Substitutions in a minibinder against a cupin protein

The starting design was an 89-residue minibinder that laid its beta strands across a largely loop-built surface of its target, a mannose-6-phosphate isomerase-like protein of the cupin superfamily from the Terrabacteria group. Every structure and binding outcome described here was predicted by computer, and none was measured.

Target sequence: MRRAAFDPTAFRWDGVTARAYKDDPGTARGMAWQGLSRHTLVRSEEAGVSFEVRYFEIAPGGYSSLEKHEHVHVVFAARGAGQALIGDQVVDLNHLDLVETPPWAPHRWINPSDEPFGFICTVEGARDKPQPISDEEWSALLADPRTAPFAH

Starting binder sequence: LSEKDYKFVMAFLVSPKEAYKVPGVEMKEGETVLELAKRIFEENKEELERLGPDVTLYLRFSRRLKDGRLESEVAGFVLKENGEVERVQ

Predicted structure:
Amino acid sequence: MRRAAFDPTAFRWDGVTARAYKDDPGTARGMAWQGLSRHTLVRSEEAGVSFEVRYFEIAPGGYSSLEKHEHVHVVFAARGAGQALIGDQVVDLNHLDLVETPPWAPHRWINPSDEPFGFICTVEGARDKPQPISDEEWSALLADPRTAPFAH
Amino acid sequence: LSEKDYKFVMAFLVSPKEAYKVPGVEMKEGETVLELAKRIFEENKEELERLGPDVTLYLRFSRRLKDGRLESEVAGFVLKENGEVERVQ
């Protein structure tokens, strides 16, 4: 049996250390990110399951890379509030809102507020690597005022 | 809710080919939304030259409601050839 106690003041789990969200983003369009930390809550091999559970936290004004992949994200908003671009839509994510990223949907997580935004994410343990979105997807996002600010 | 009630602002210069996130944008005390837009165009001339014609400035305003929910609004502006800044959204 494993237990990681939650500290609501720190918004952290005992024995779970923060890591950088990703390596340097390189030069691919939209792959820049800012102000994220990654916290692995459940490792698939250690727990004997086929999935991984992570907590991501985004600092004020921060954002994830704009990417797509075959594997699905299942996400619960946990700390604060934020937004997500998923496919061609922008959605608000308030405490305990649930969202899924369908296979191959472009997505980017964003904290437009002055407080931390954090979410719990479940993915397949064995999964494909993220890819940049296509030129067609990029052009569509730039053409729509609701999504254009997310295509940077 | 009006744009003047919002506490946090982000700015983006958008061309048909890319969106550039303007760093470090803050609304000054007493500044109107239009004055902020004019200042961003003036302070980012090098980026505007790089982005080319057909650039729209999007300002995204955000605030937290009393119940903790997030609310945001977007305003759009263009810089005309005569130097005037026009609101388009």

On the binder's first strand, Phe8 and Met10 covered the target loop from Pro112 to Asp114. Binder Phe12, Val14 and Tyr58 met the target's tail, from Pro145 to His152. Binder Arg60 and Ser72 hydrogen-bonded to target Gln83, while binder Leu70 rested against target Ala81, Gly82, Gln83 and Pro112. Backbone hydrogen bonds linked binder Leu70 to target Asn94 and binder Lys17 to target Trp138. Each candidate was made from the best design so far, initially this one, and compared with it.

The first candidate, Lys7Arg, left predicted binding essentially unchanged and was not kept. Lys7, on the first strand, had no stable contact with the target. Arginine preserved the positive charge but only grazed target Asp114, apparently too little to matter.

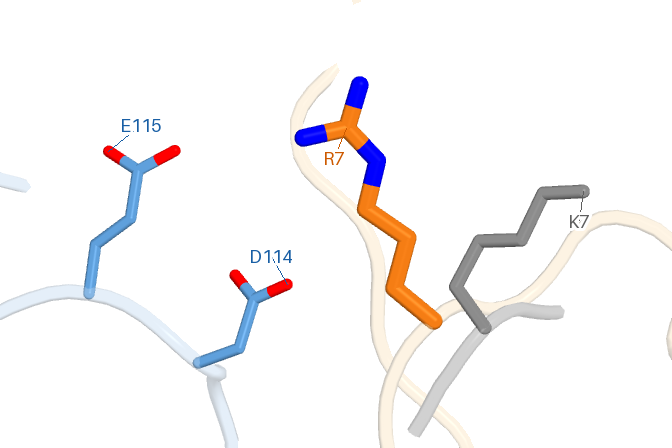
Lys7Arg near target Asp114 and Glu115, with the old side chain in gray, the new one in orange and target residues in blue. Here and below, any dashes link polar atoms that lie close in one sampled model; the text goes by what most predictions agree on, which may be fewer bonds.

Met10Leu, further along that strand, was predicted to be harmful. Methionine had rested on target Pro112, whereas with leucine the binder could not be placed reliably on the target. Both side chains are hydrophobic, so the shorter, branched leucine may have lacked the reach for this spot.

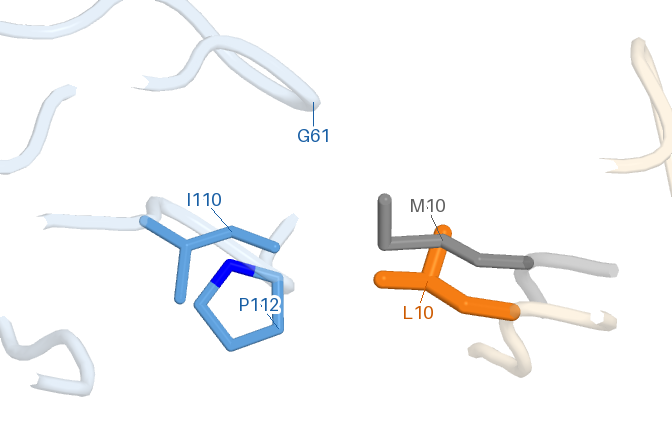
Met10Leu beside target Gly61, Ile110 and Pro112.

Combining Val14Ser, Glu18Ile and Leu70Val greatly reduced predicted binding. Val14 had touched target Ala148, Glu18 had brushed target Trp138 and Leu142, and Leu70 had covered the target patch around Gly82. No dependable binding arrangement emerged afterward. Serine and valine each offer less hydrophobic surface than the residue they replaced, but no single substitution could be blamed.

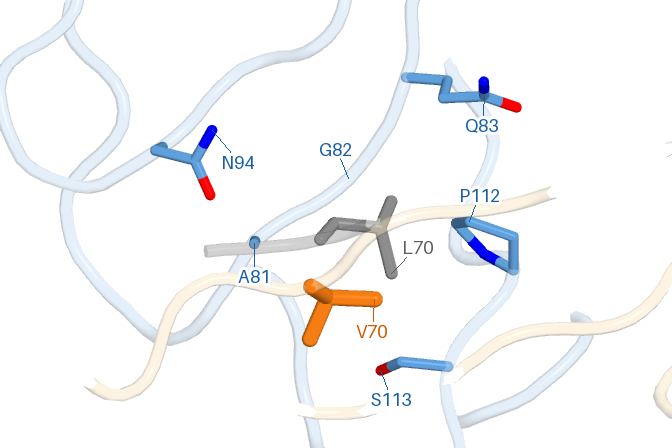
Leu70Val among target Ala81, Gly82, Gln83, Asn94 and Pro112.

Met10Trp was predicted to be harmless but no improvement, so methionine stayed. The large indole ring kept the contact with target Pro112 and extended to Gly61, Ile110 and Asn111. The position evidently had room for bulk, although touching more of the target brought no advantage.

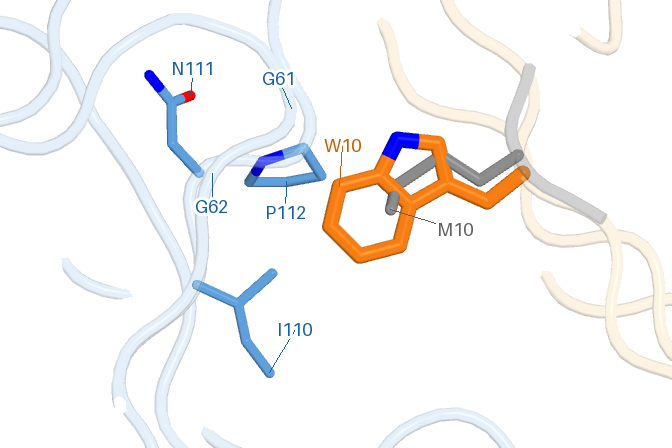
Met10Trp with target Gly61, Gly62, Ile110, Asn111 and Pro112.

With Phe8Leu, the design was less likely to bind, by the model. The phenyl ring had lain against target Ser113 and Asp114, while leucine found no lasting contact. Neighboring binder Val9 picked up target Pro112, but this seemed not to replace a broad, flat ring on the loop.

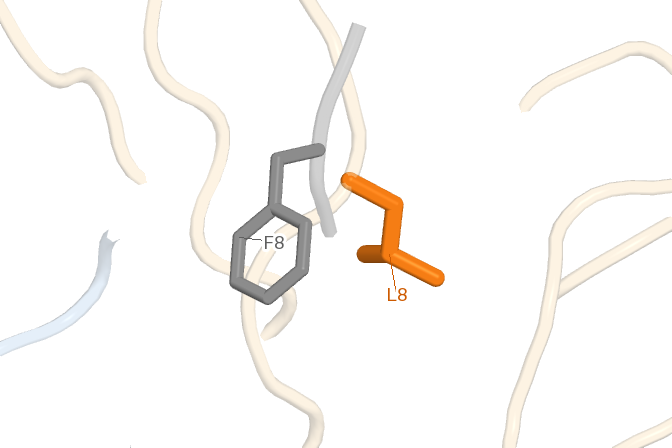
Phe8Leu, with the old binder overlaid on the new pose and no target residue near enough to draw.

Glu18Lys, a charge reversal on the second strand, reduced predicted binding. Glutamate had only skimmed Trp138 and Leu142 on a target helix, and lysine skimmed Leu142 alone. Such faint contacts did not explain the result, though charge can matter at a distance or within the binder itself.

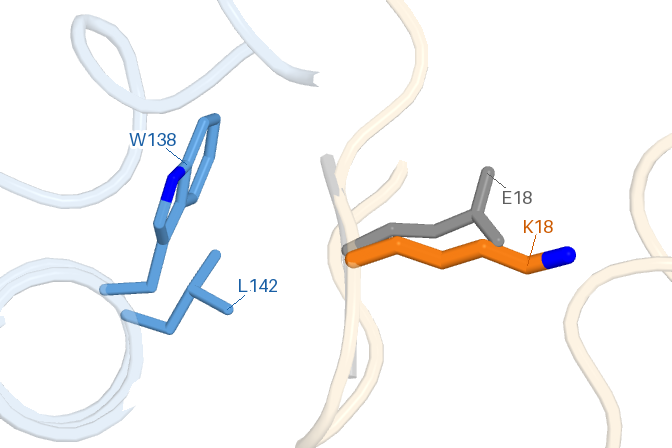
Glu18Lys near target Trp138 and Leu142.

Predicted binding also fell with Lys17Leu, in the loop between the first two strands. Lys17 had formed a backbone hydrogen bond with target Trp138, and the leucine version gave no trustworthy complex. Leucine has the same backbone groups, so the effect may have been indirect, perhaps through the shape of the loop.

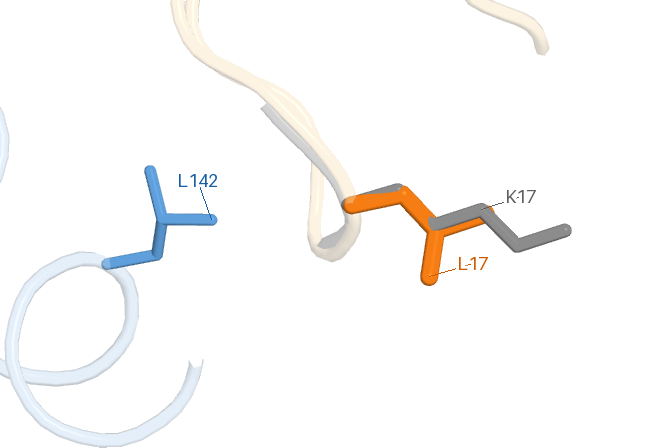
Lys17Leu near target Leu142.

Arg60Tyr, on the third strand, greatly improved predicted binding and gave a new best design so far. Like arginine, tyrosine hydrogen-bonded to target Gln83 and touched Phe150, but it also pressed against Gln83 and Pro112. A rigid ring tipped with a hydroxyl plausibly suited this partly polar, partly hydrophobic patch. Elsewhere, binder Phe8 gained target Pro60 and binder Phe12 gained target Phe150, while binder Ser72 lost its hydrogen bond.

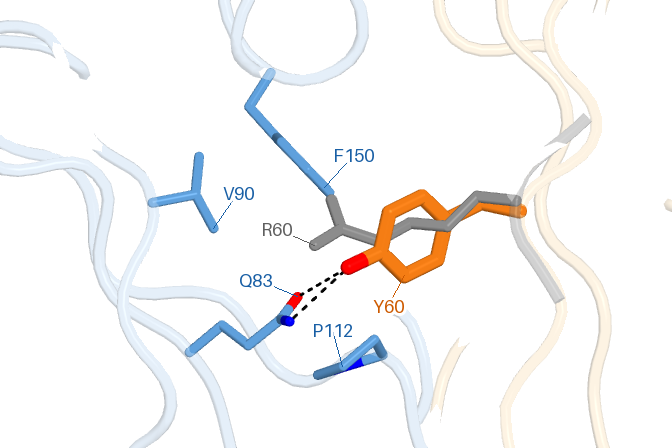
Arg60Tyr among target Gln83, Val90, Pro112 and Phe150.

Added to the Tyr60 design, Ser15Asn made no appreciable difference to predicted binding and was dropped. Both small polar side chains merely brushed target Leu142 from the first strand. The bond from binder Ser72 to target Gln83 returned without evident benefit.

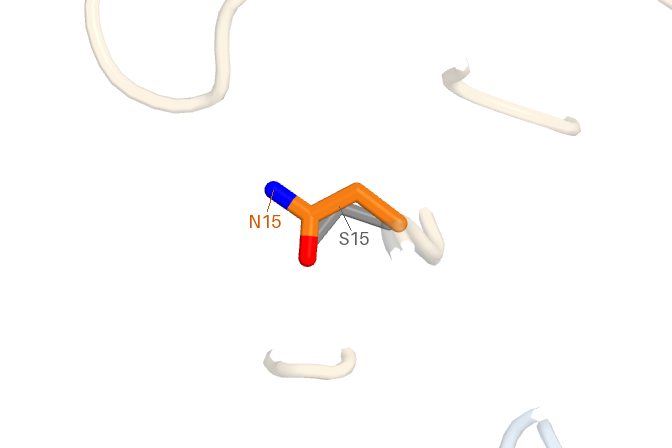
Ser15Asn, with no target residue close enough to show.

The candidate carrying Phe8Tyr, Tyr58Ile and Leu70Met was much less likely to bind, by the model. Tyr8 gained a hydrogen bond to target Asp114 but lost target Pro60 and Gly61. Ile58 kept the contacts with target Pro145 and Pro149. Met70 retained the backbone bond to target Asn94 but left Gly82, Gln83 and Pro112 for Ala81. Lost packing may have outweighed the new hydrogen bond, though the three effects could not be separated.

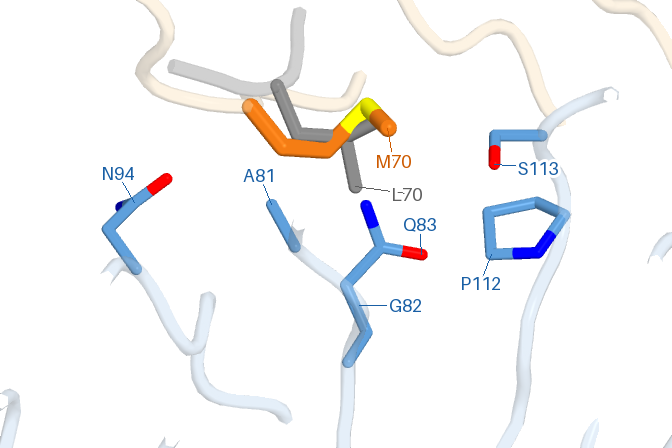
Leu70Met among target Ala81, Gly82, Gln83, Asn94 and Pro112.

Together, Lys7Leu, Phe8Leu and Glu18Leu were predicted to be very harmful. Leu7 sat more firmly against target Asp114 than lysine had, but could not complement its charge, and Leu18 remained at the margin. Leu8 gave up the ring's contacts with target Pro60, Gly61 and Pro112 through Asp114. Since Phe8Leu had been unfavorable alone, it probably contributed here.

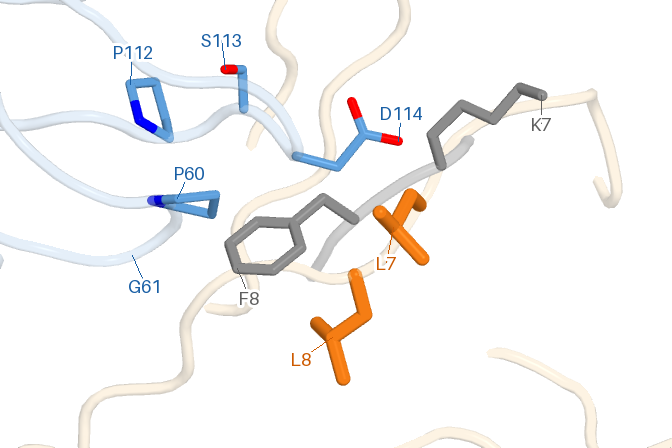
Phe8Leu and Lys7Leu with target Pro60, Gly61, Pro112, Ser113 and Asp114.

Phe12Ile improved predicted binding and joined Tyr60 in the best design so far. Phenylalanine had spanned target Pro149, Phe150 and His152, whereas isoleucine touched only Pro149. Around it, binder Met10 moved from target Pro112 to Phe150, and binder Val14 reached target Leu142. The smaller, beta-branched side chain suits a strand and may have let the sheet settle more comfortably against the target's tail.

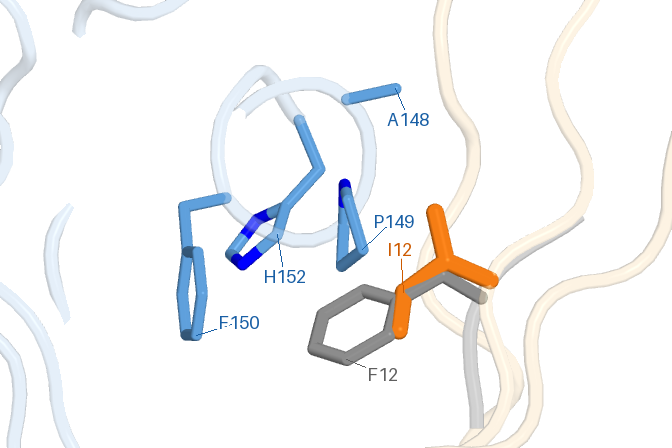
Phe12Ile beside target Ala148, Pro149, Phe150 and His152.

Asp5Lys, in the loop before the first strand, sharply reduced predicted binding. Neither residue held a contact with the target, so direct interactions offered no explanation. Nearby, binder Lys7 gained a salt bridge to target Asp114, while binder Phe8 left target Gly61, Pro112 and Ser113. The charge reversal may have disturbed this end of the binder.

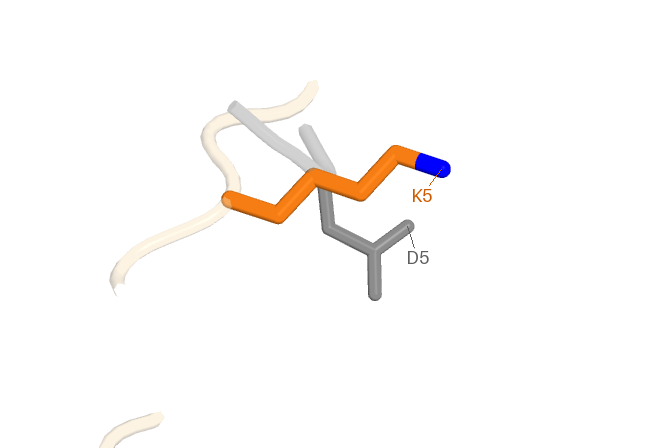
Asp5Lys, with no target residue within drawing range.

Lys7Arg, Tyr60Arg and Arg64Ile in combination were predicted to be helpful, and all three entered the best design so far. Arg7 formed a salt bridge with target Asp114, which lysine had only grazed. The restored Arg60 lay against target Pro149 and Phe150, without tyrosine's hydrogen bond to Gln83. On the third strand, Arg64 had made a salt bridge to target Glu115 and a hydrogen bond to Ser113, and Ile64 simply leaned on both residues. Binder Phe8 lost target Gly61, Pro112 and Ser113 as binder Val9 took up Pro112. Earlier, Lys7Arg had been neutral and tyrosine had outperformed Arg60, so Ile64 or the changed surroundings may have mattered, but no candidate isolated the cause.

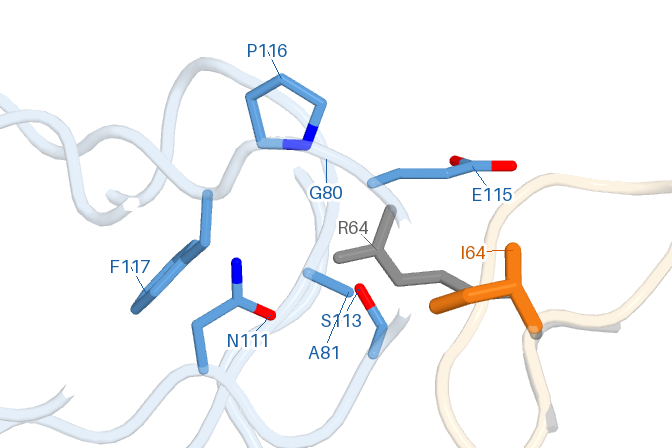
Arg64Ile with nearby target residues including Gly80, Ser113 and Glu115.

On this new background, Glu18Arg lowered predicted binding. Glutamate's light touch on target Trp138 and Leu142 became an equally light one on Arg29 and Leu142. Binder Arg7 lost its salt bridge, and binder Val9 and Met10 lost target Pro112 and His152, respectively. Taken with Glu18Lys, this suggested that positive charge was unwelcome here, possibly because target Arg29 lay nearby.

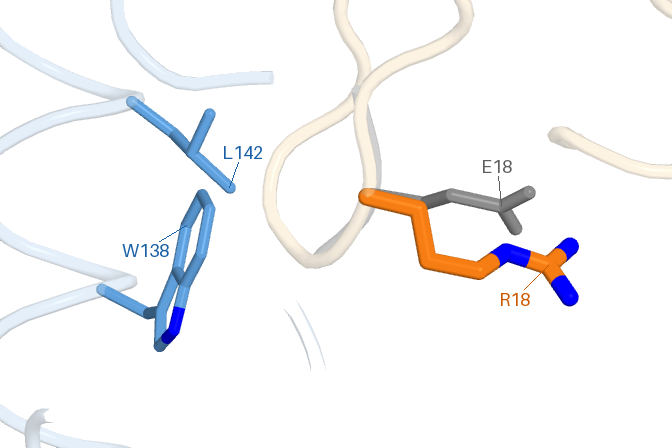
Glu18Arg near target Trp138 and Leu142.

Pro16Met, Lys17Ala and Leu70Arg jointly made the design far less likely to bind, by the model. Pro16 had bordered target Ser139 and Leu142, Lys17 had supplied the backbone bond to target Trp138, and Leu70 had nestled against target Gly82, Gln83, Asp92 and Pro112. The new complex was too uncertain for contacts to be read. A loop loosened by losing proline, or a charge placed in leucine's snug site, could have been responsible.

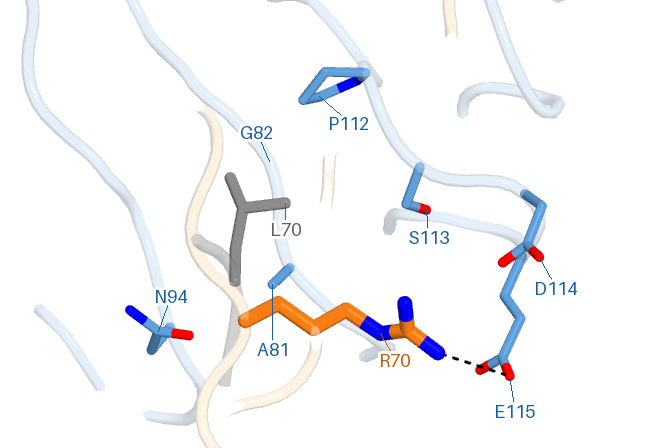
Leu70Arg with nearby target residues including Ala81, Gly82, Asn94 and Pro112.

With Glu18Leu, Arg60Tyr and Ile64Phe, predicted binding was greatly reduced. Leu18 scarcely met target Leu142, Tyr60 regained the hydrogen bond to target Gln83 but lost Phe150, and Phe64 touched the same target residues as isoleucine. Hydrogen bonds from binder Lys17 to target Trp138 and from binder Lys21 to target Tyr63 disappeared. The cause could not be assigned, but a substitution that had once helped greatly did not carry this combination.

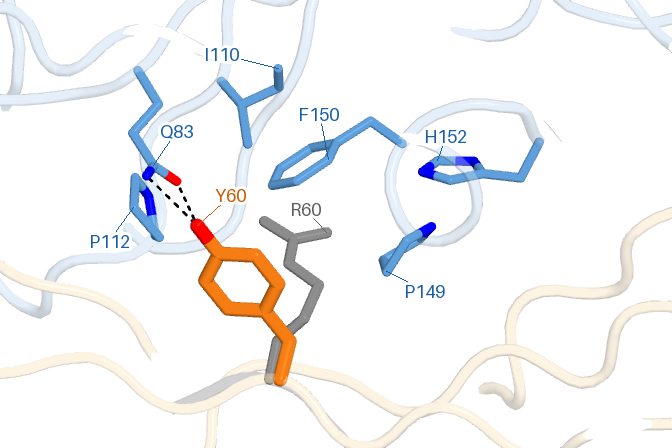
Arg60Tyr among target Gln83, Ile110, Pro112, Pro149, Phe150 and His152.

The best design overall was therefore the candidate made with Lys7Arg, Tyr60Arg and Arg64Ile. It differed from the start by Lys7Arg, Phe12Ile and Arg64Ile, position 60 having returned to arginine. Its predicted binding was far better than that of the starting design, and its interface was modelled with confidence.

Final binder sequence: LSEKDYRFVMAILVSPKEAYKVPGVEMKEGETVLELAKRIFEENKEELERLGPDVTLYLRFSRILKDGRLESEVAGFVLKENGEVERVQ

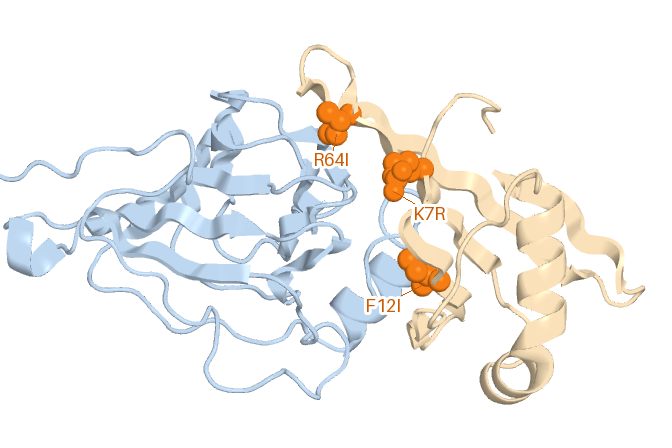
The whole final complex, with the target in pale blue, the binder in pale orange and side chains that differ from the start as orange spheres.

For this target, the predictions favored a sheet of mostly hydrophobic contacts supported by polar anchors. Binder Leu70 covered target Gly82, Gln83 and Pro112 and kept a backbone bond to Asn94. Every candidate replacing it fared much worse, though always alongside other substitutions. Against the target's tail, compact isoleucine was preferred to phenylalanine at binder position 12, accompanied by Tyr58, Val74 and a long side chain at position 10, either methionine or tryptophan. Binder position 60 suited a side chain able to reach target Phe150, with tyrosine favored in the starting context and arginine present in the best combination. Along the target loop from Pro112 to Glu115, that combination used binder Val9 and Ile64 for packing and Arg7 to pair with target Asp114.

The predictions argued against leucine at binder positions 8, 10 and 17, and against positive charge in place of binder Asp5 or Glu18, even though those acidic residues made little or no contact with the target. Extra bulk and added hydrogen bonds were not reliably rewarded, and each substitution was best judged by how the whole sheet sat afterward.